Target, a bacterial DUF2283 domain-containing protein: MKVKYFEDTDTAYVELLDKPVFETREISENILIDVDEKGNLVSMTIEHAKENAGLWEFSYQEIPHRETA

Starting design, a helical minibinder of 89 residues: SIHLNRREQKELRNVIGMYFSRSIGYIVQADALAEQGEPEEVVEFFVSKARETNEIIRTLAQYSDDKDIFFRILGFFEEGLDKIQARFN

The two are predicted to dock like this:
């Protein structure tokens, strides 16, 4: 699985299989899937990825290193 | 058994989409940290968060008319996480 993030459009592209895309389908306002001729899932696009995820801004907050040496 | 109307199905798909975006965030972070040579414990923290999010999606997807598609996507996400963890074995 390969993920590419396009900062300009806040879009994440997830390549699941290395195969030609036949058709793109919208399954929600923010999720597009790409299928081959047989309907097998090939890739997906997540629009507004950072805006919707919130957790992409999740940084060191849950891995605390608070003590000063 | 729970039955959702067309409006509720559309809203459920949107909520599931938000959780997919969250899960991808955790998977991307786990992969990046592994590529940077971070300790297994650090990488596994984000793998665990991704798996927790995937379970939320799995629970919600059971009520979706599109559940087969969502389960298939989850399968690929779990395979990706397995590959990340395999780097440490």
């Amino acid at each position: 699985m390969k993920v590419k993030y396009f900062e300009d459009t806040d879009t994440a592209y997830v390549e699941l299989l290395d195969k030609p895309v036949f058709e793109t389908r919208e399954i929600s306002e923010n999720i597009l899937i790409d299928v081959d001729e047989k309907g097998n899932l090939v890739s997906m696009t997540i629009e507004h990825a950072k805006e919707n995820a919130g957790l992409w801004e999740f940084s060191y907050q849950e891995i605390p290193h608070r003590e000063t040496a | 058994s729970i039955h959702l109307n067309r409006r509720e199905q559309k809203e459920l798909r949107n909520v599931i989409g938000m959780y997919f975006s969250r899960s991808i965030g955790y998977i991307v972070q786990a992969d990046a940290l592994a590529e940077q040579g971070e300790p297994e414990e650090v990488v596994e923290f984000f793998v665990s968060k991704a798996r927790e999010t995937n379970e939320i999606i799995r629970t919600l997807a059971q009520y979706s008319d599109d559940k087969d598609i969502f389960f298939r996507i989850l399968g690929f996400f779990e395979e990706g996480l397995d590959k990340i963890q395999a780097r440490f074995n």

The site on the target is built mostly from strands and loops. Its strands supply the hydrophobic V3, V14, I27, I31, I33, M44 and I46, along with the charged R25. Loops add M1, L16, L17, E29, G39 to L41, L55 and F58, and a helix contributes N52 and A53.

All structures and binding outcomes here are computational estimates, and none has been measured. Each mutant is made from, and compared with, the best design so far, called the parent. The first parent is the starting design, which the prediction cannot place reliably on the target, so its residues have no assignable contacts.

G17N gives a glycine in helix 1 of the binder a small amide side chain. The mutant is disfavored by the calculation. Its position on the target is also uncertain, so there are no contacts to explain the loss.

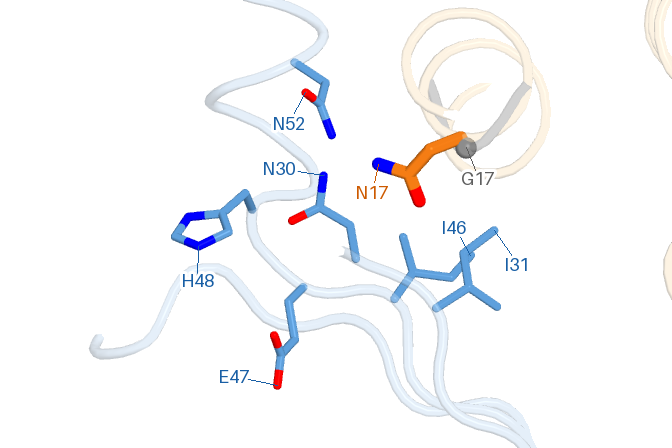
G17N near target N30, I31, I46 and N52, with the old binder laid onto the new pose; close-ups show the old side chain in gray, the new one in orange and target residues in blue. Dashes in these pictures mark polar contacts in a single prediction; the text follows the consensus of the predictions, so the two can differ.

F46Q exchanges an aromatic ring in binder helix 2 for a polar amide. Computed binding stays about level. The binder still has no dependable pose, and the replacement is not kept.

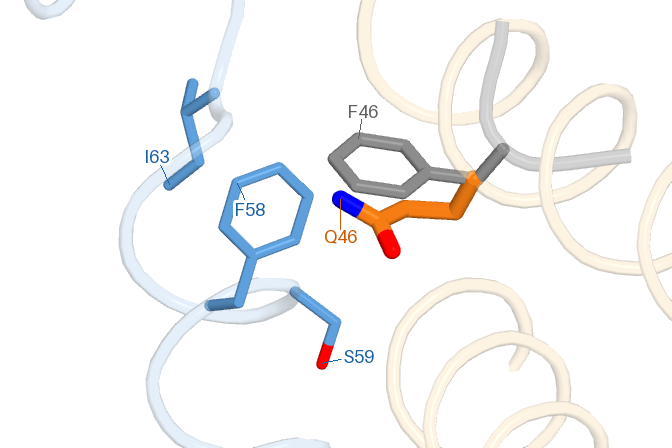
F46Q with target F58, S59 and I63.

F46Y keeps the ring at the same position and adds a hydroxyl. This mutant comes out roughly even with the parent. Neither replacement at position 46 settles the binder onto the target.

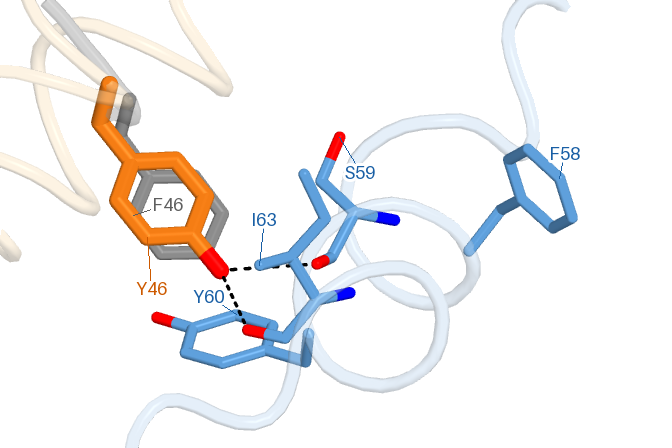
F46Y with target F58, S59, Y60 and I63.

R13F and R22I together turn two positively charged residues of binder helix 1 into hydrophobic ones. The pair is predicted to destabilize the complex. The docking remains unresolved, and the loss cannot be assigned to either replacement.

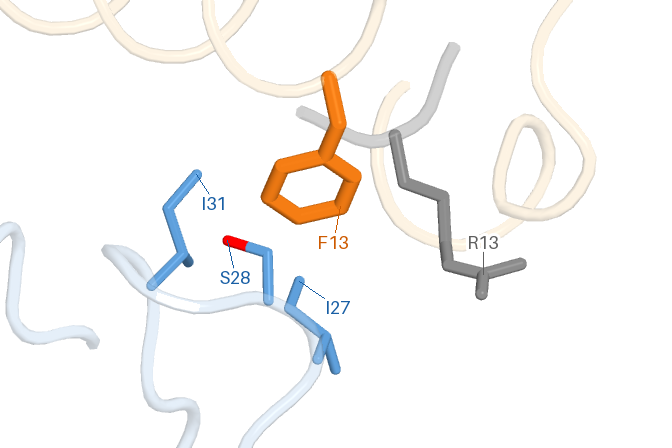
R13F with target I27, S28 and I31.

I69E puts a carboxylate in place of a branched hydrocarbon in binder helix 3. Computed binding goes down. With neither parent nor mutant reliably placed, the structures offer no reason.

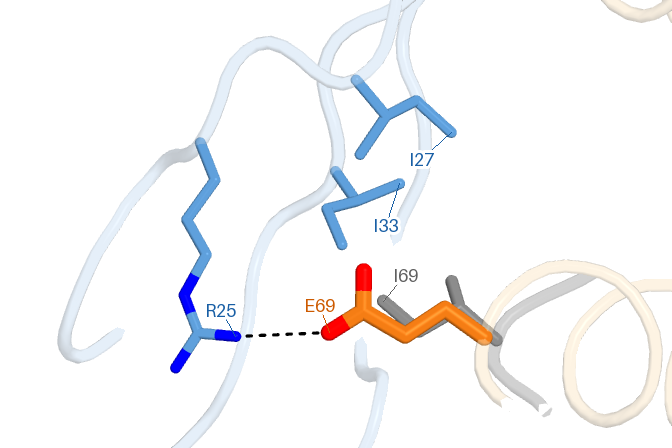
I69E with target R25, I27 and I33.

F45N replaces another phenylalanine of binder helix 2 with a small polar residue. The calculation shows no real preference and again yields no trustworthy pose. The starting design remains the parent.

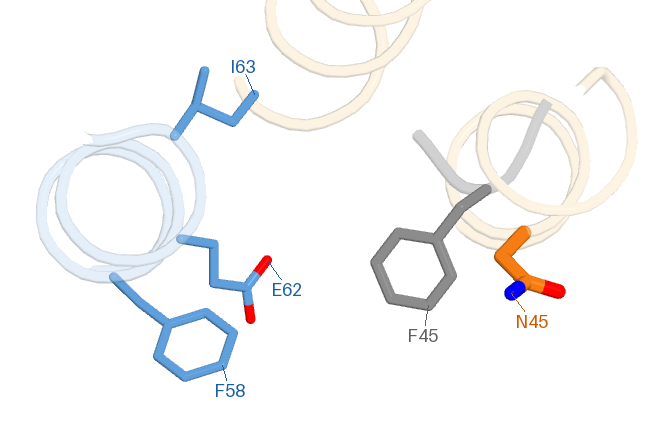
F45N with target F58, E62 and I63.

G17L returns to the helix 1 glycine, this time with a hydrophobic side chain. It comes out behind in the prediction. Leucine generally suits a helix better than glycine does, but polar and nonpolar replacements have now both lost here. Space may be tight, although that is only a guess while the pose is undefined.

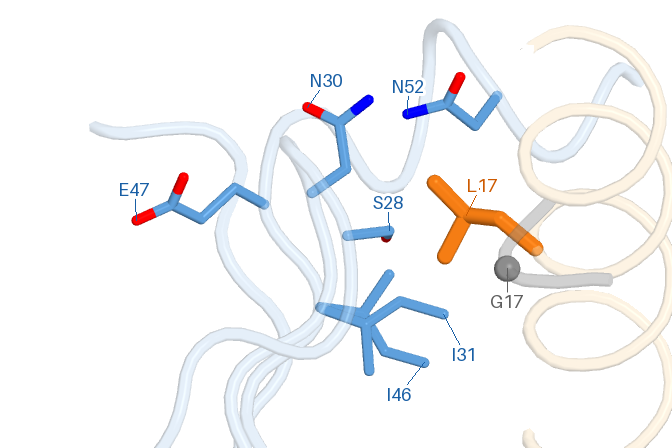
G17L with target S28, N30, I31, I46 and N52.

D66E lengthens an acidic side chain by one methylene, in the binder loop leading into helix 3. The replacement is predicted to stabilize the complex, and this mutant becomes the parent. The binder now takes a defined position, with E66 forming a salt bridge to target R25 and resting against target I27. Since the charge is unchanged, reach is the likely explanation: glutamate can carry its carboxylate to the arginine while offering more hydrocarbon to the isoleucine.

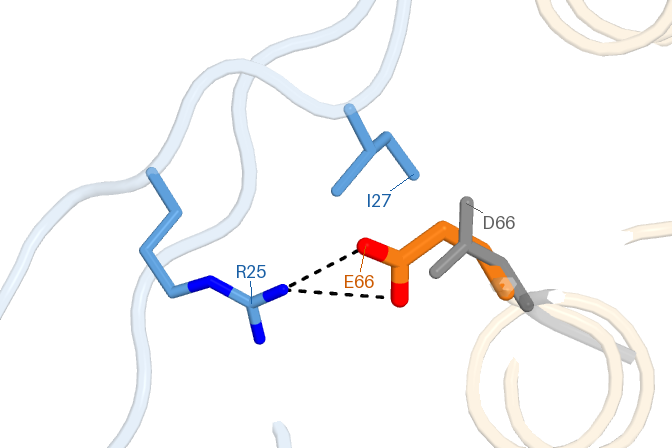
D66E with target R25 and I27.

I69E is made again in the E66 parent, where I69 lies against target I33. It is computed to be strongly unfavorable. The defined pose disappears altogether. A carboxylate is costly to strip of water, and a hydrophobic neighbor such as I33 offers nothing in return, which probably accounts for the damage.

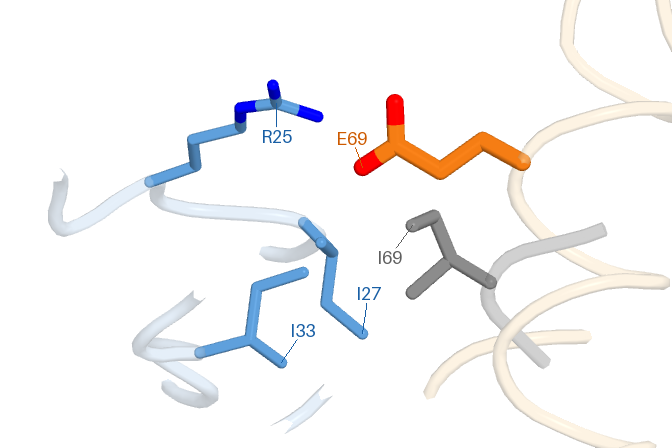
I69E in the E66 parent, with target R25, I27 and I33.

F20M and F76I remove two aromatic rings from the binder. F20 in helix 1 only grazes target I31 and I46, whereas F76 in helix 3 sits on target L16, L17 and L41. Computed binding goes down sharply, and the mutant can no longer be placed with confidence. Isoleucine may be too short to span the leucines that the ring covers, but the two replacements are not separated, so the blame remains open.

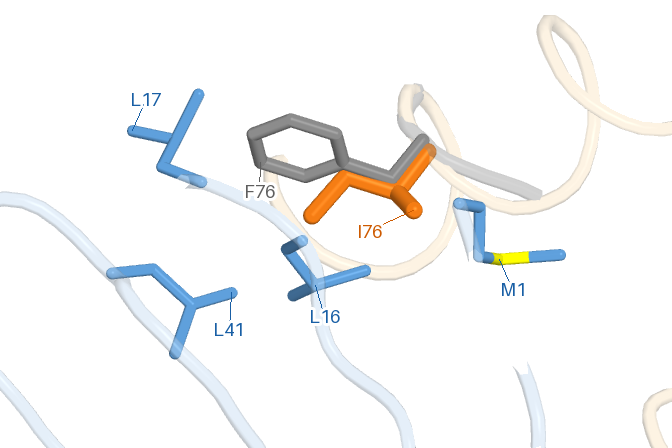
F76I, with the mutant laid onto the parent's pose, beside target M1, L16, L17 and L41.

R72Q shortens and neutralizes a residue of binder helix 3 that hydrogen bonds to the backbone of target G39. The calculation favors it, and it is carried forward. Q72 hydrogen bonds to the backbone of target L41 and also packs against that residue, while binder F20 settles onto target I31. The shorter amide seems to fit this target loop more closely, supplying a polar bond and packing from a single side chain.

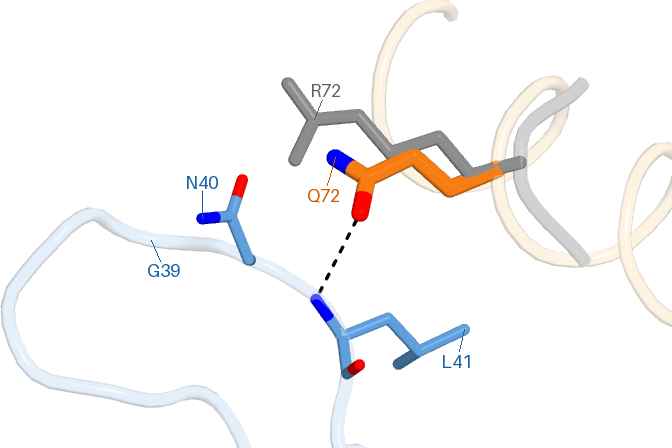
R72Q with target G39, N40 and L41.

Y26L and I73F remove a ring from binder helix 1 and add one to helix 3. In the parent, Y26 touches target L55, and I73 lies on target L41 and M44. The mutant comes out far behind. L26 has no consistent partner, while F73 keeps the old contacts and adds target L16 and I33. The binder shifts, bringing its I69 onto target I27, but helix 1 loses hold: N14 stops packing on target E29, F20 leaves target I31, and S21 loses its hydrogen bond to target N30. The larger ring may lever helix 1 out of place, or the missing tyrosine may matter. Either way, more contacts at one position need not improve the whole interface.

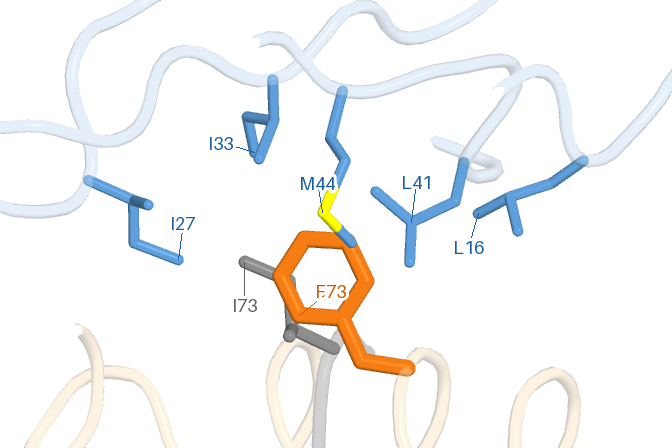
I73F with target L16, I27, I33, L41 and M44.

S21I and I24L alter neighboring turns of binder helix 1. S21 hydrogen bonds to target N30 and touches A53, and I24 rests on target V3, V14 and I46. Computed binding goes up, and both replacements pass into the parent. In a shifted pose, I21 nestles among target I31, I46, N52 and A53, L24 meets target W56, and binder I69 gains target I27. The binder gives up the hydrogen bond from N14 to target E29, along with the packing of F20 on target I31 and of F77 on target M44. Filling a largely hydrophobic patch with I21 plausibly outweighs these losses, though the gain belongs to the pair.

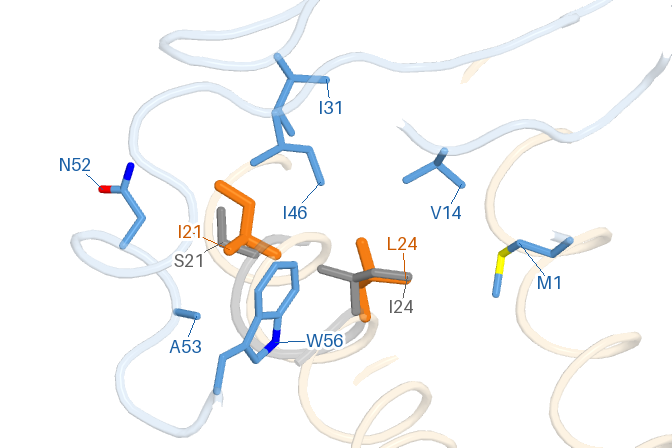
S21I and I24L with target M1, V14, I31, I46, N52, A53 and W56.

Y26F removes the hydroxyl from the binder tyrosine that leans on target L55. The prediction is essentially unchanged, and the parent keeps Y26. F26 makes no lasting contact with the target, which suggests that the L55 contact is worth little in this parent.

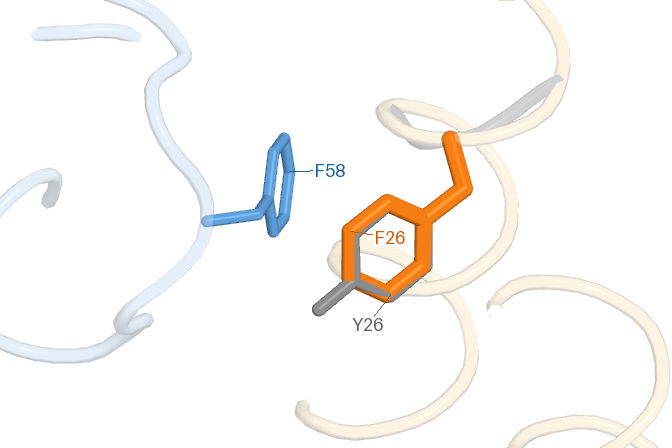
Y26F near target F58, with the old binder laid onto the new pose.

F20V puts a small branched side chain in place of a helix 1 ring that now only brushes target I31. The mutant comes out ahead and becomes the parent. V20 packs properly against I31, and the pose adjusts so that binder Q72 adds a hydrogen bond to the backbone of target G39 and binder F77 regains target M44. The ring was probably bulkier than this spot needs, and trimming it may let both helices seat better.

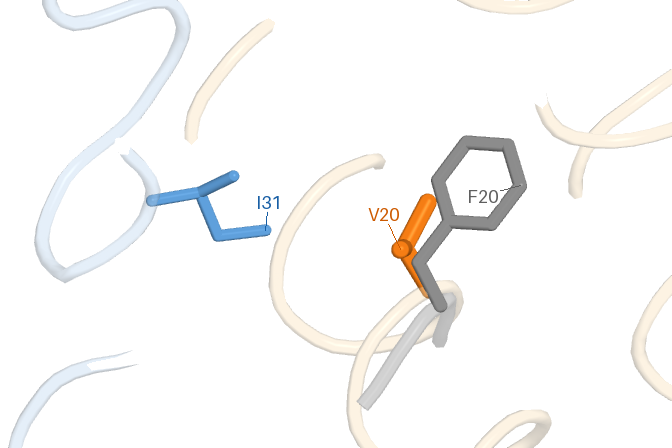
F20V with target I31.

F70Y adds a hydroxyl to a ring in binder helix 3 that lies against target I27. It is computed to be about neutral and is not kept. Y70 holds the same contact, so the ring appears to be the useful part. Elsewhere, binder V28 trades target F58 for W56, and binder F76 slips off target L41.

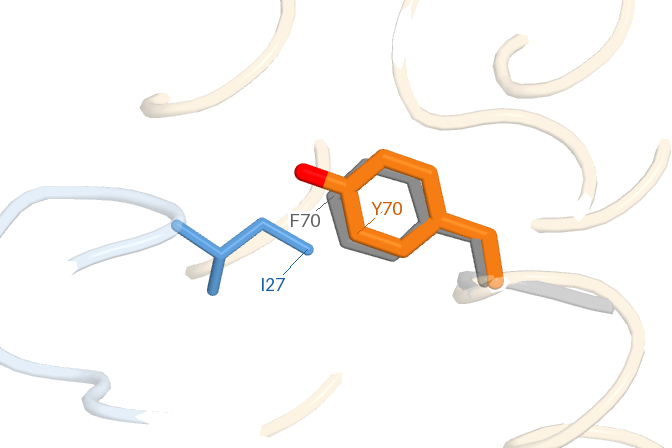
F70Y with target I27.

Q72I substitutes a hydrocarbon for the binder amide that bonds to the backbones of target G39 and L41 and packs against L41. The replacement is predicted to destabilize the complex, so Q72 stays. I72 still touches L41, but its side chain cannot form hydrogen bonds, and binder F76 loses its own contact with L41. Taken with the arginine result, this suggests that the target loop prefers a residue that can both pack closely and satisfy its backbone.

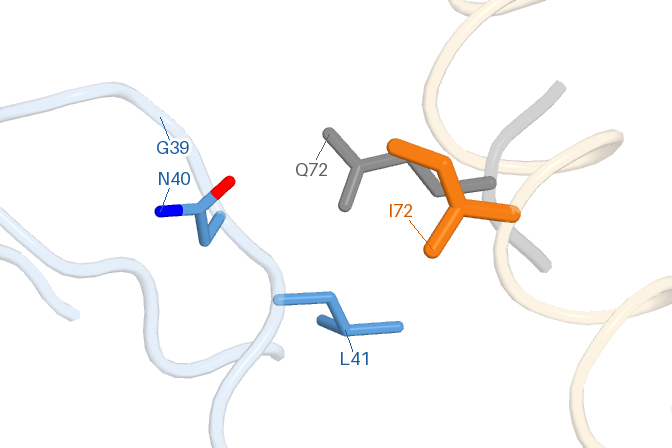
Q72I with target G39, N40 and L41.

L24F and I69Q enlarge one binder residue and make another polar. In the current parent, L24 makes only glancing contact with target M1, V3, V14 and I46, while I69 sits on target I27 and I33. The calculation rates mutant and parent about equally, and the parent is retained. F24 packs among target V3, A12, V14, I46 and W56, though binder V28 loses target V3. Q69 keeps both isoleucine contacts and hydrogen bonds to the backbone of target G39. A neutral amide thus seems easier to accommodate at position 69 than a carboxylate, but a gain from one replacement could be hiding a loss from the other.

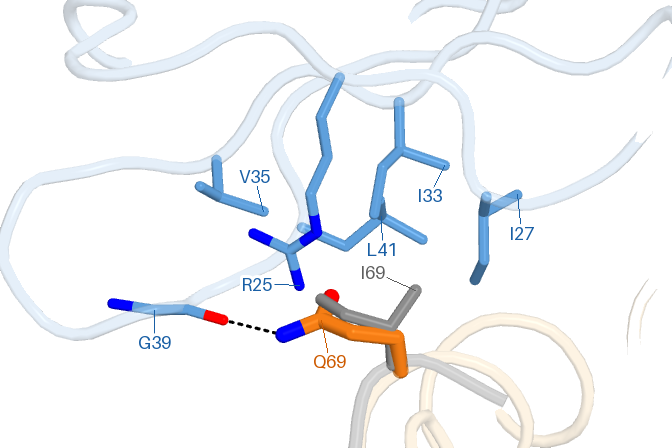
I69Q with target R25, I27, I33, V35, G39 and L41.

The best design overall carries F20V, S21I, I24L, D66E and R72Q. It comes out far ahead of the starting design in the prediction, and its interface is modelled with confidence.

Final design: SIHLNRREQKELRNVIGMYVIRSLGYIVQADALAEQGEPEEVVEFFVSKARETNEIIRTLAQYSDEKDIFFQILGFFEEGLDKIQARFN

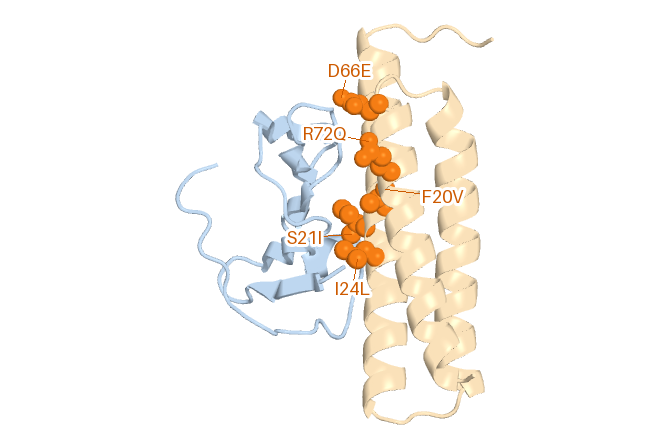
The whole final complex, with the target in pale blue, the binder in pale orange and the side chains that differ from the start as orange spheres.

Against this target, the predictions favor a hydrophobic face formed by binder helices 1 and 3, held by a few well-placed polar groups. On helix 1, they favor compact aliphatic residues: V20 on target I31, and I21, tested only together with L24, among target I31, I46, N52 and A53. Binder V28 covers target V3 and F58, while R13 and N14 hydrogen bond to the backbones of target I27 and E29, respectively. On helix 3, I69 and F70 share target I27, with I69 also reaching I33. Binder I73 lies on target L41 and M44, F76 on target L16, L17 and L41, and F77 on target M1 and M44. Several of these binder positions are never varied alone, so their roles rest mainly on the modelled contacts.

The favored polar residues are specific in length and chemistry. Position 66 does better with glutamate than aspartate, apparently to reach target R25, and position 72 does better with glutamine than arginine or isoleucine against the backbone of target G39 and L41.

The calculations argue against a negative charge at binder position 69, a purely hydrophobic residue at 72 and, in the later pose, a bulky ring at 20. They also strongly disfavor F20M with F76I and Y26L with I73F. In the unplaced starting design, replacing G17 or combining R13F with R22I is unfavorable, and the changes at 45 and 46 bring nothing. Removing the ring hydroxyl at 26 or adding one at 70 makes little predicted difference in the docked binder.